Recognition of a centromere protein by a nanobody

The starting design is a 116-residue nanobody (VHH) that sits against strands and loops of a centromere protein from Pseudomonadota, or possibly one domain of it. All structures and binding outcomes here are computed, not measured.

Target: MKTYQGSCHCGEIQFEIDSELKSALKCDCSLCRKKNALMVGVHESQFRLISGADSLATYQWNMKIAKHHFCKICGIYTFHRRRSKPDEYGVNFFCLDNADIEPDQLQTERVHGSKLSVAD

Starting design: EVQLVESGGGLVQPGRSLTLSCAASGFTFSDYDMGWYRQAPGKQRELVAAIEDSSTYYADSVKGRFTISRDNAKNSIYLQMNSLRPEDTALYYCAADKRYSIKYYWGQGTQVTVSS

In silico complex, binder last:
Amino acid sequence: MKTYQGSCHCGEIQFEIDSELKSALKCDCSLCRKKNALMVGVHESQFRLISGADSLATYQWNMKIAKHHFCKICGIYTFHRRRSKPDEYGVNFFCLDNADIEPDQLQTERVHGSKLSVAD
Amino acid sequence: EVQLVESGGGLVQPGRSLTLSCAASGFTFSDYDMGWYRQAPGKQRELVAAIEDSSTYYADSVKGRFTISRDNAKNSIYLQMNSLRPEDTALYYCAADKRYSIKYYWGQGTQVTVSS
Repeated sequence: MKTYQGSCHCGEIQFEIDSELKSALKCDCSLCRKKNALMVGVHESQFRLISGADSLATYQWNMKIAKHHFCKICGIYTFHRRRSKPDEYGVNFFCLDNADIEPDQLQTERVHGSKLSVAD
Repeated sequence: EVQLVESGGGLVQPGRSLTLSCAASGFTFSDYDMGWYRQAPGKQRELVAAIEDSSTYYADSVKGRFTISRDNAKNSIYLQMNSLRPEDTALYYCAADKRYSIKYYWGQGTQVTVSS
């Protein structure tokens, strides 16, 4: 378990996570295809938004099953939270500034996000 | 100051009914989607029901038994819980979810216990 610092490109959004960085999720829905990110899941107790809440933009689509947060200045997708599981965050691995492993070392699990519903 | 105050919880026998209420203050109520969540001991918090303007959503485990409703004039939401089961035992939280924003607020919760 290590603490990793995360940020957008311009530095307006700063956050931290505590994680072992063992696995990531890749979703096949239309938004996930375009954002092209590896998402690392953490519990809310392992996530801290340090600064930049007012610089976050939030996107919701597909029956609002998730809130997608990105920096409104530089456009970087930072993290998201699903409506049905509000105590969990998905964090963009590539936003972690001090990650000490390469992305191909993560166990990547595929998720069929195109088939999720609000209740999932 | 944002406040969400839940009420109506209690101890009831299986098969009985309860109505939960949540009174909201400190924000423009019509800007928020509202919801009920529950947390059983040792479990993560889970969505029970959500309501936007007129659209409602329910967890599969409560469909047909629970009904969420919203009264914008009273800044309140309600959860009618029918045919209660022991597995419905949990702390029930009211939630206010600002549309297209990170802002999300929780109440303190009201306990519902279903047992013989």

Numbering is sequential along each chain and follows no antibody scheme. In the binder's CDR3 loop, Tyr100 lies against target Gln60, Ile102 against His69 and Phe79, and Tyr104 against Arg81. Binder Asp33 (CDR1), Glu52 (CDR2) and Asp97 (CDR3) form salt bridges with target Lys64, Arg83 and Lys67, respectively. Tyr57 in CDR2 rests on target Met63, Arg83 and Val118, while the framework meets the target loop around Pro86.

1. D33E with Y100N ranks lower than the starting design. The variant cannot be placed reliably on the target, so the fate of the salt bridge to Lys64 and the contact with Gln60 is unknown. One mutation lengthens an acid and the other removes a ring, but their effects cannot be separated.

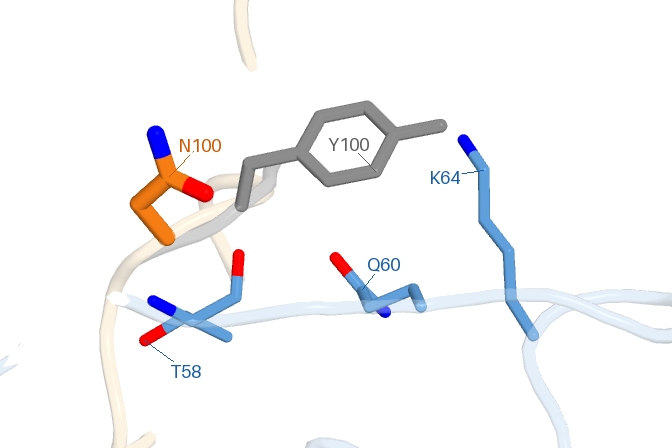
Y100N near target Thr58, Gln60 and Lys64, with the variant laid onto the earlier pose; close-ups show the old side chain gray, the new one orange and target residues blue. Dashes in these pictures mark polar contacts in a single prediction; the text follows the consensus of the predictions, so the two can differ.

2. Y104I is predicted to be tolerated, ranking about level with the starting design, which remains the running best. Isoleucine only grazes target Arg81, where tyrosine lies against it. This suggests that the tyrosine contact brings little net benefit.

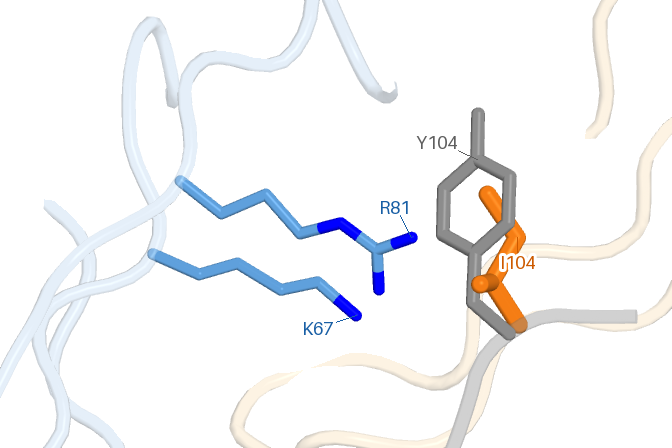
Y104I beside target Lys67 and Arg81.

3. With Y100F and Y104F, computed binding goes up, and the pair is carried forward. Each ring loses its hydroxyl but keeps its target partner, Gln60 and Arg81 respectively. The binder shifts, bringing its Tyr57 against target Ser117 and its Asp97 against Lys67, while its Asp33 leaves Lys64. This trial alone cannot assign credit to either mutation.

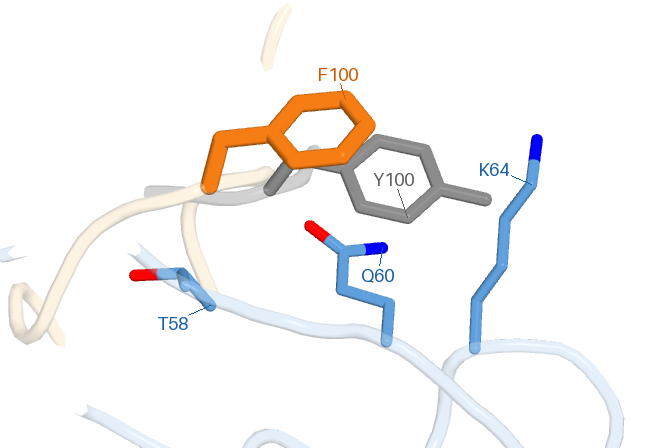
Y100F with target Thr58, Gln60 and Lys64.

4. D33E scores below the running best. In the shifted pose, binder Asp33 pairs with target Lys67; the longer glutamate pairs with Arg83 instead. Binder Tyr57 also loses target Val118, and binder Asp97 no longer lies against Lys67. Exchanging one salt bridge for another may not repay the lost packing.

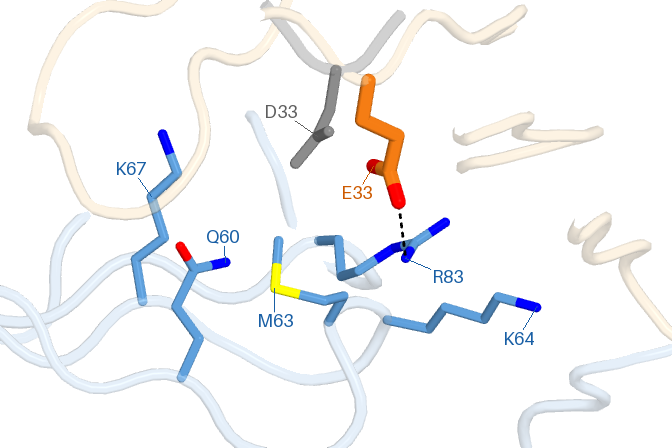
D33E among target Met63, Lys64, Lys67 and Arg83.

5. I102Y is predicted to be damaging. Isoleucine occupies a hydrophobic patch formed by target Phe47, Leu49, Leu56 and Phe79. Tyrosine keeps much of this contact but trades Phe47 for His69. A long, flat side chain with a polar tip probably fits the patch less well.

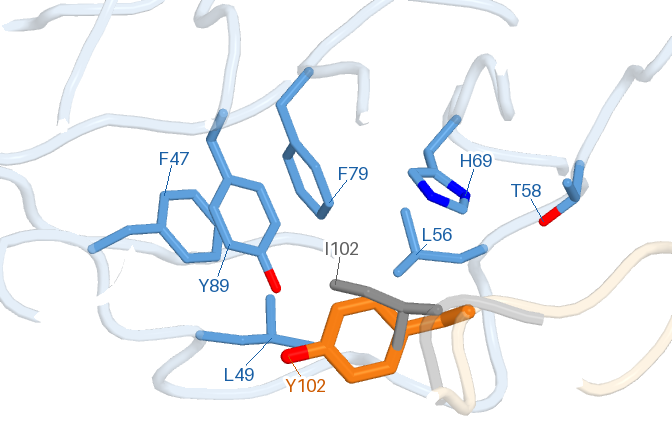
I102Y with target Phe47, Leu49, Leu56, His69 and Phe79.

6. F104E sends computed binding down. Glutamate replaces the ring's packing against target Arg81 with a salt bridge, and the binder moves, drawing its Tyr57 off target Ser117 and Val118. Arginine offers a flat face and a hydrocarbon stem as well as a charge, and covering that surface seems more useful here.

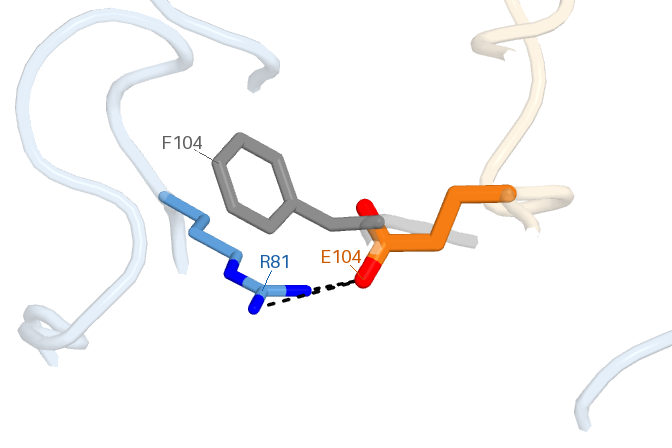
F104E next to target Arg81.

7. F104Y, a return to the original residue, ranks lower. The ring still meets target Arg81, but the pose changes and binder Trp106 loses its hydrogen bond to target Glu44. Because binder Phe100 is retained, the comparison isolates the hydroxyl at 104 as unfavorable in this design.

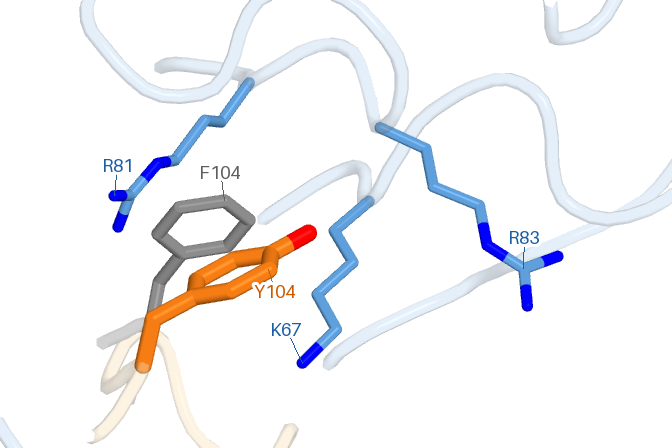
F104Y with target Lys67, Arg81 and Arg83.

8. F100R scores above the running best and takes its place. Phenylalanine lies against target Gln60 and hydrogen-bonds to it through the backbone, whereas arginine merely brushes Thr58. These local contacts do not explain the gain. It may arise elsewhere, since binder Tyr37 now hydrogen-bonds to target Arg83, and binder Tyr57 to the backbone of Ser117.

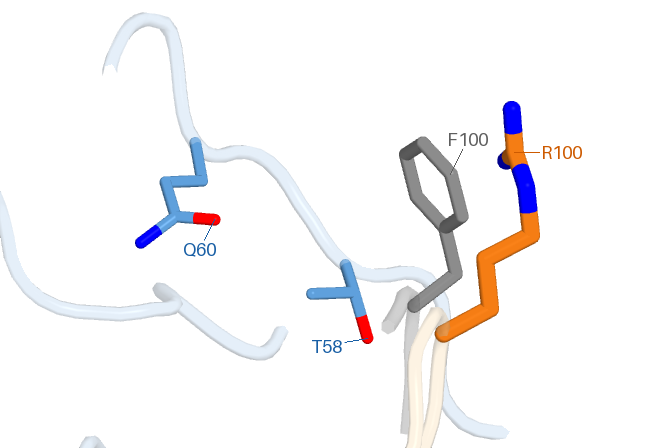
F100R near target Thr58 and Gln60.

9. F104Y, now in the presence of binder Arg100, ranks far lower. Tyrosine touches target Pro86 as well as Arg81, but the binder shifts and its Asp33 switches from target Lys67 to Lys64, as in the starting design. The hydroxyl appears to favor a poorer seating of the whole nanobody.

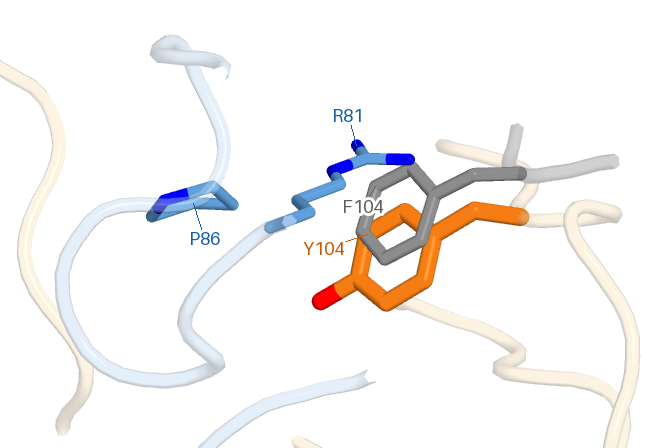
F104Y beside target Arg81 and Pro86.

10. With Y57D and R100S, computed binding goes down. Aspartate keeps contact with target Lys64 and adds Met63, but lacks the tyrosine's hold on Val118 and the Ser117 backbone. Serine, like arginine, only skims target Thr58. Lost reach at binder position 57 is a plausible cause, though neither mutation is tested alone.

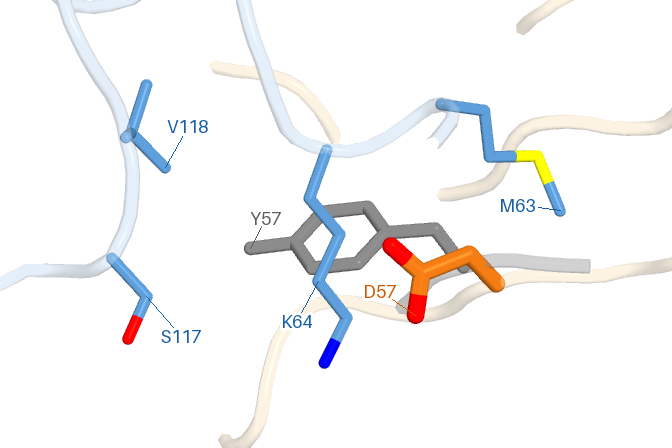
Y57D among target Met63, Lys64, Ser117 and Val118.

11. E52F with F104Q is predicted to be severely damaging. In the running best, binder Glu52 rests on target Met63 and binder Phe104 on Arg81. The variant yields no dependable pose, so contacts cannot show whether the added ring, the removed ring or both are responsible.

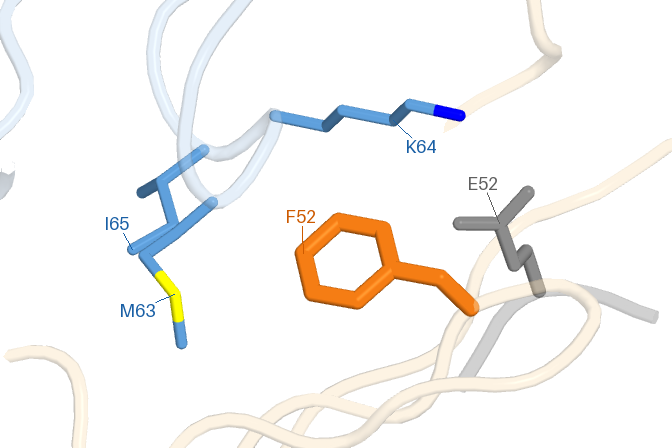
E52F near target Met63, Lys64 and Ile65.

12. D33E is predicted to be advantageous and joins the running best. Aspartate pairs only with target Lys67; glutamate keeps that salt bridge, adds one to Arg83 and lies against Met63. In trial 4 the same mutation gives up Lys67. The two backgrounds differ only in F100R, so the value of the longer acid evidently depends on binder position 100.

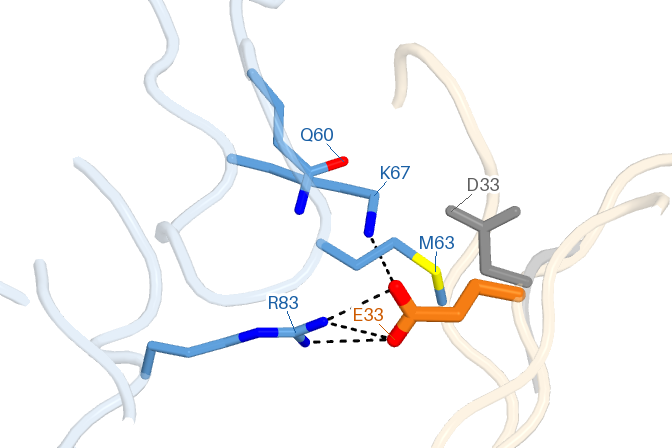
D33E with target Gln60, Met63, Lys67 and Arg83.

13. I102L scores far below the running best. Both isomers contact target Phe47, Leu49, Leu56, His69, Phe79 and Tyr89. Nearby, however, binder Ser101 loses its backbone hydrogen bond to target Thr58, and binder Asp97 its salt bridge to Arg83. Moving the side-chain branch by one carbon may force the CDR3 backbone to adjust.

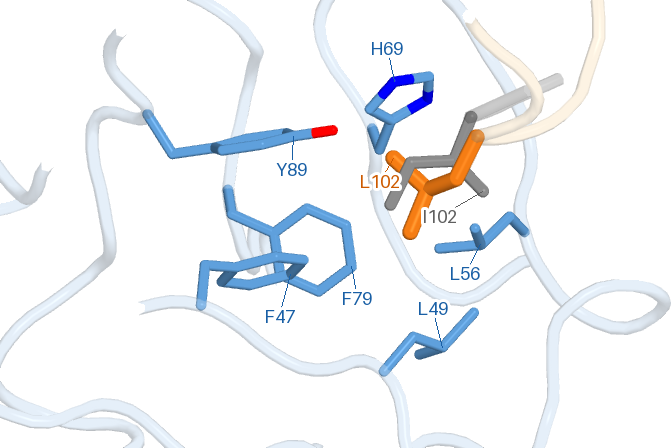
I102L among target Phe47, Leu49, Leu56, His69, Phe79 and Tyr89.

14. E33A with S101T takes computed binding sharply down. Alanine has no stable target contact, leaving Met63, Lys67 and Arg83 without the glutamate. The backbone hydrogen bond from binder position 101 moves from target Thr58 to Lys67, and in the altered pose binder Ile102 loses Phe47. Either mutation could drive the decline.

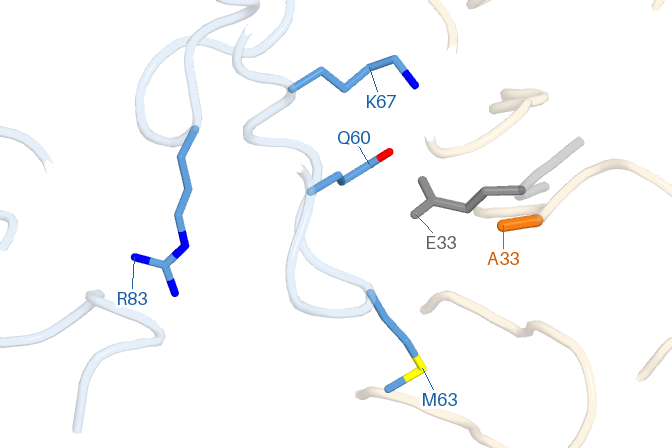
E33A near target Gln60, Met63, Lys67 and Arg83.

15. Y57E and F104E together rank far lower. The glutamates form salt bridges with target Arg83 and Arg81, respectively, but the tyrosine's contact with Val118 disappears, the pose shifts and binder Glu33 parts from target Lys67. Even on this basic surface, new charge pairs seem a poor substitute for the rings.

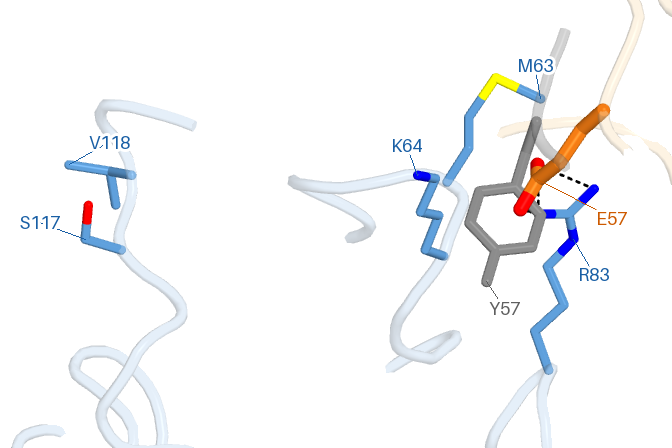
Y57E with target Lys64, Arg83, Ser117 and Val118.

16. R99W, in CDR3, is predicted to be highly damaging. The arginine makes only glancing contact with target Lys67, yet the tryptophan variant has no reliable placement. The contacts do not explain so large an effect; a change in loop shape is one possibility.

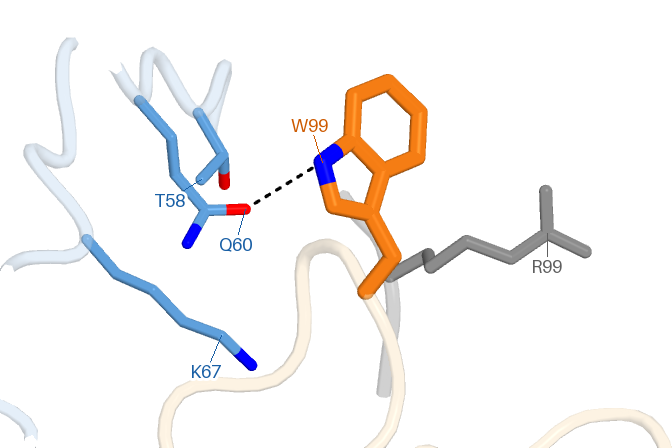
R99W beside target Thr58, Gln60 and Lys67.

17. E33A with F104Y scores far below the running best. No trustworthy pose emerges. Alanine cannot form the glutamate's salt bridges to target Lys67 and Arg83, and tyrosine restores a hydroxyl already disfavored on the ring that meets Arg81, so both may contribute.

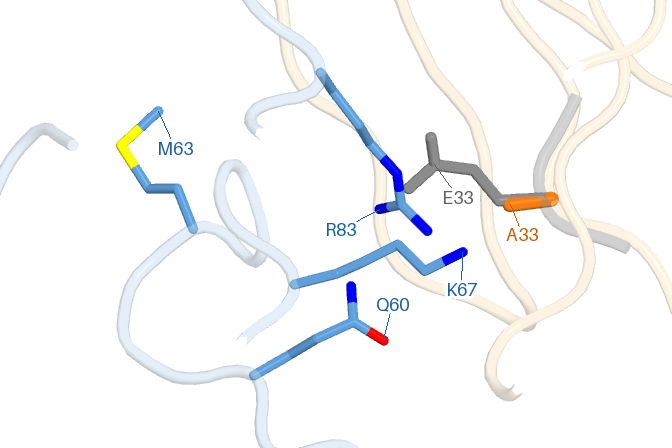
E33A with target Gln60, Met63, Lys67 and Arg83.

18. With F104Q alone, computed binding goes steeply down. A flexible polar amide replaces the ring that covers target Arg81, and the binder's position becomes uncertain. Together with the other substitutions here, this suggests that a nonpolar ring helps to seat the nanobody.

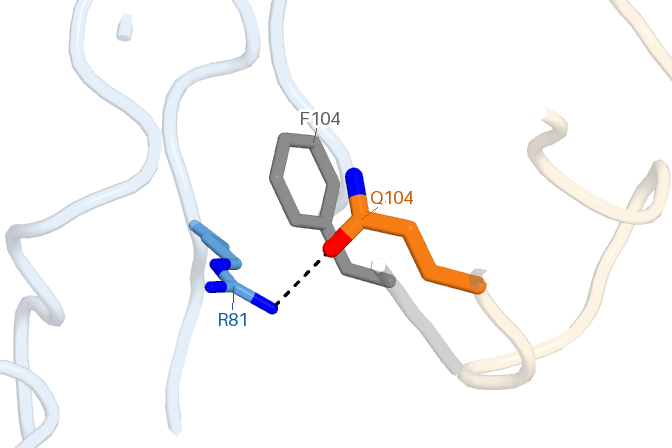
F104Q next to target Arg81.

The best design overall comes from trial 12. It carries D33E, Y100R and Y104F relative to the start, ranks far higher and has a confidently predicted interface.

Final design: EVQLVESGGGLVQPGRSLTLSCAASGFTFSDYEMGWYRQAPGKQRELVAAIEDSSTYYADSVKGRFTISRDNAKNSIYLQMNSLRPEDTALYYCAADKRRSIKFYWGQGTQVTVSS

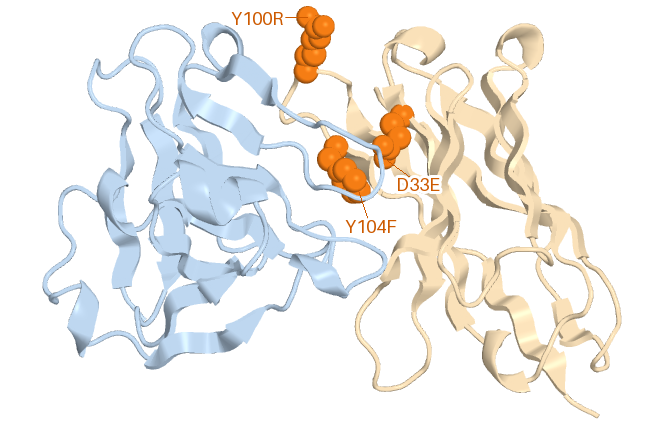
The final complex, with the target pale blue, the binder pale orange and the side chains changed from the start as orange spheres.

For this target, the predictions favor a binder that fits the hydrophobic patch around Leu49 and Phe79 and places acids precisely between Lys67 and Arg83. Binder Ile102 suits the patch better than leucine or tyrosine does. Binder Asp97 and Glu33 supply the acids, although glutamate is advantageous only in the Arg100 background. At binder position 104, phenylalanine is the preferred partner for target Arg81. The favored design also retains its Tyr57 against target Lys64 and Val118, its Ser101 backbone bond to Thr58, and framework contacts from target Arg83 to Asp87.

The predictions disfavor a hydroxyl, amide or acid at binder position 104 and tryptophan at 99. Acids at 57 and alanine at 33 also fare poorly, though they appear only in paired mutations. A new salt bridge is no assurance of better computed binding when it comes at the expense of existing packing or moves the binder.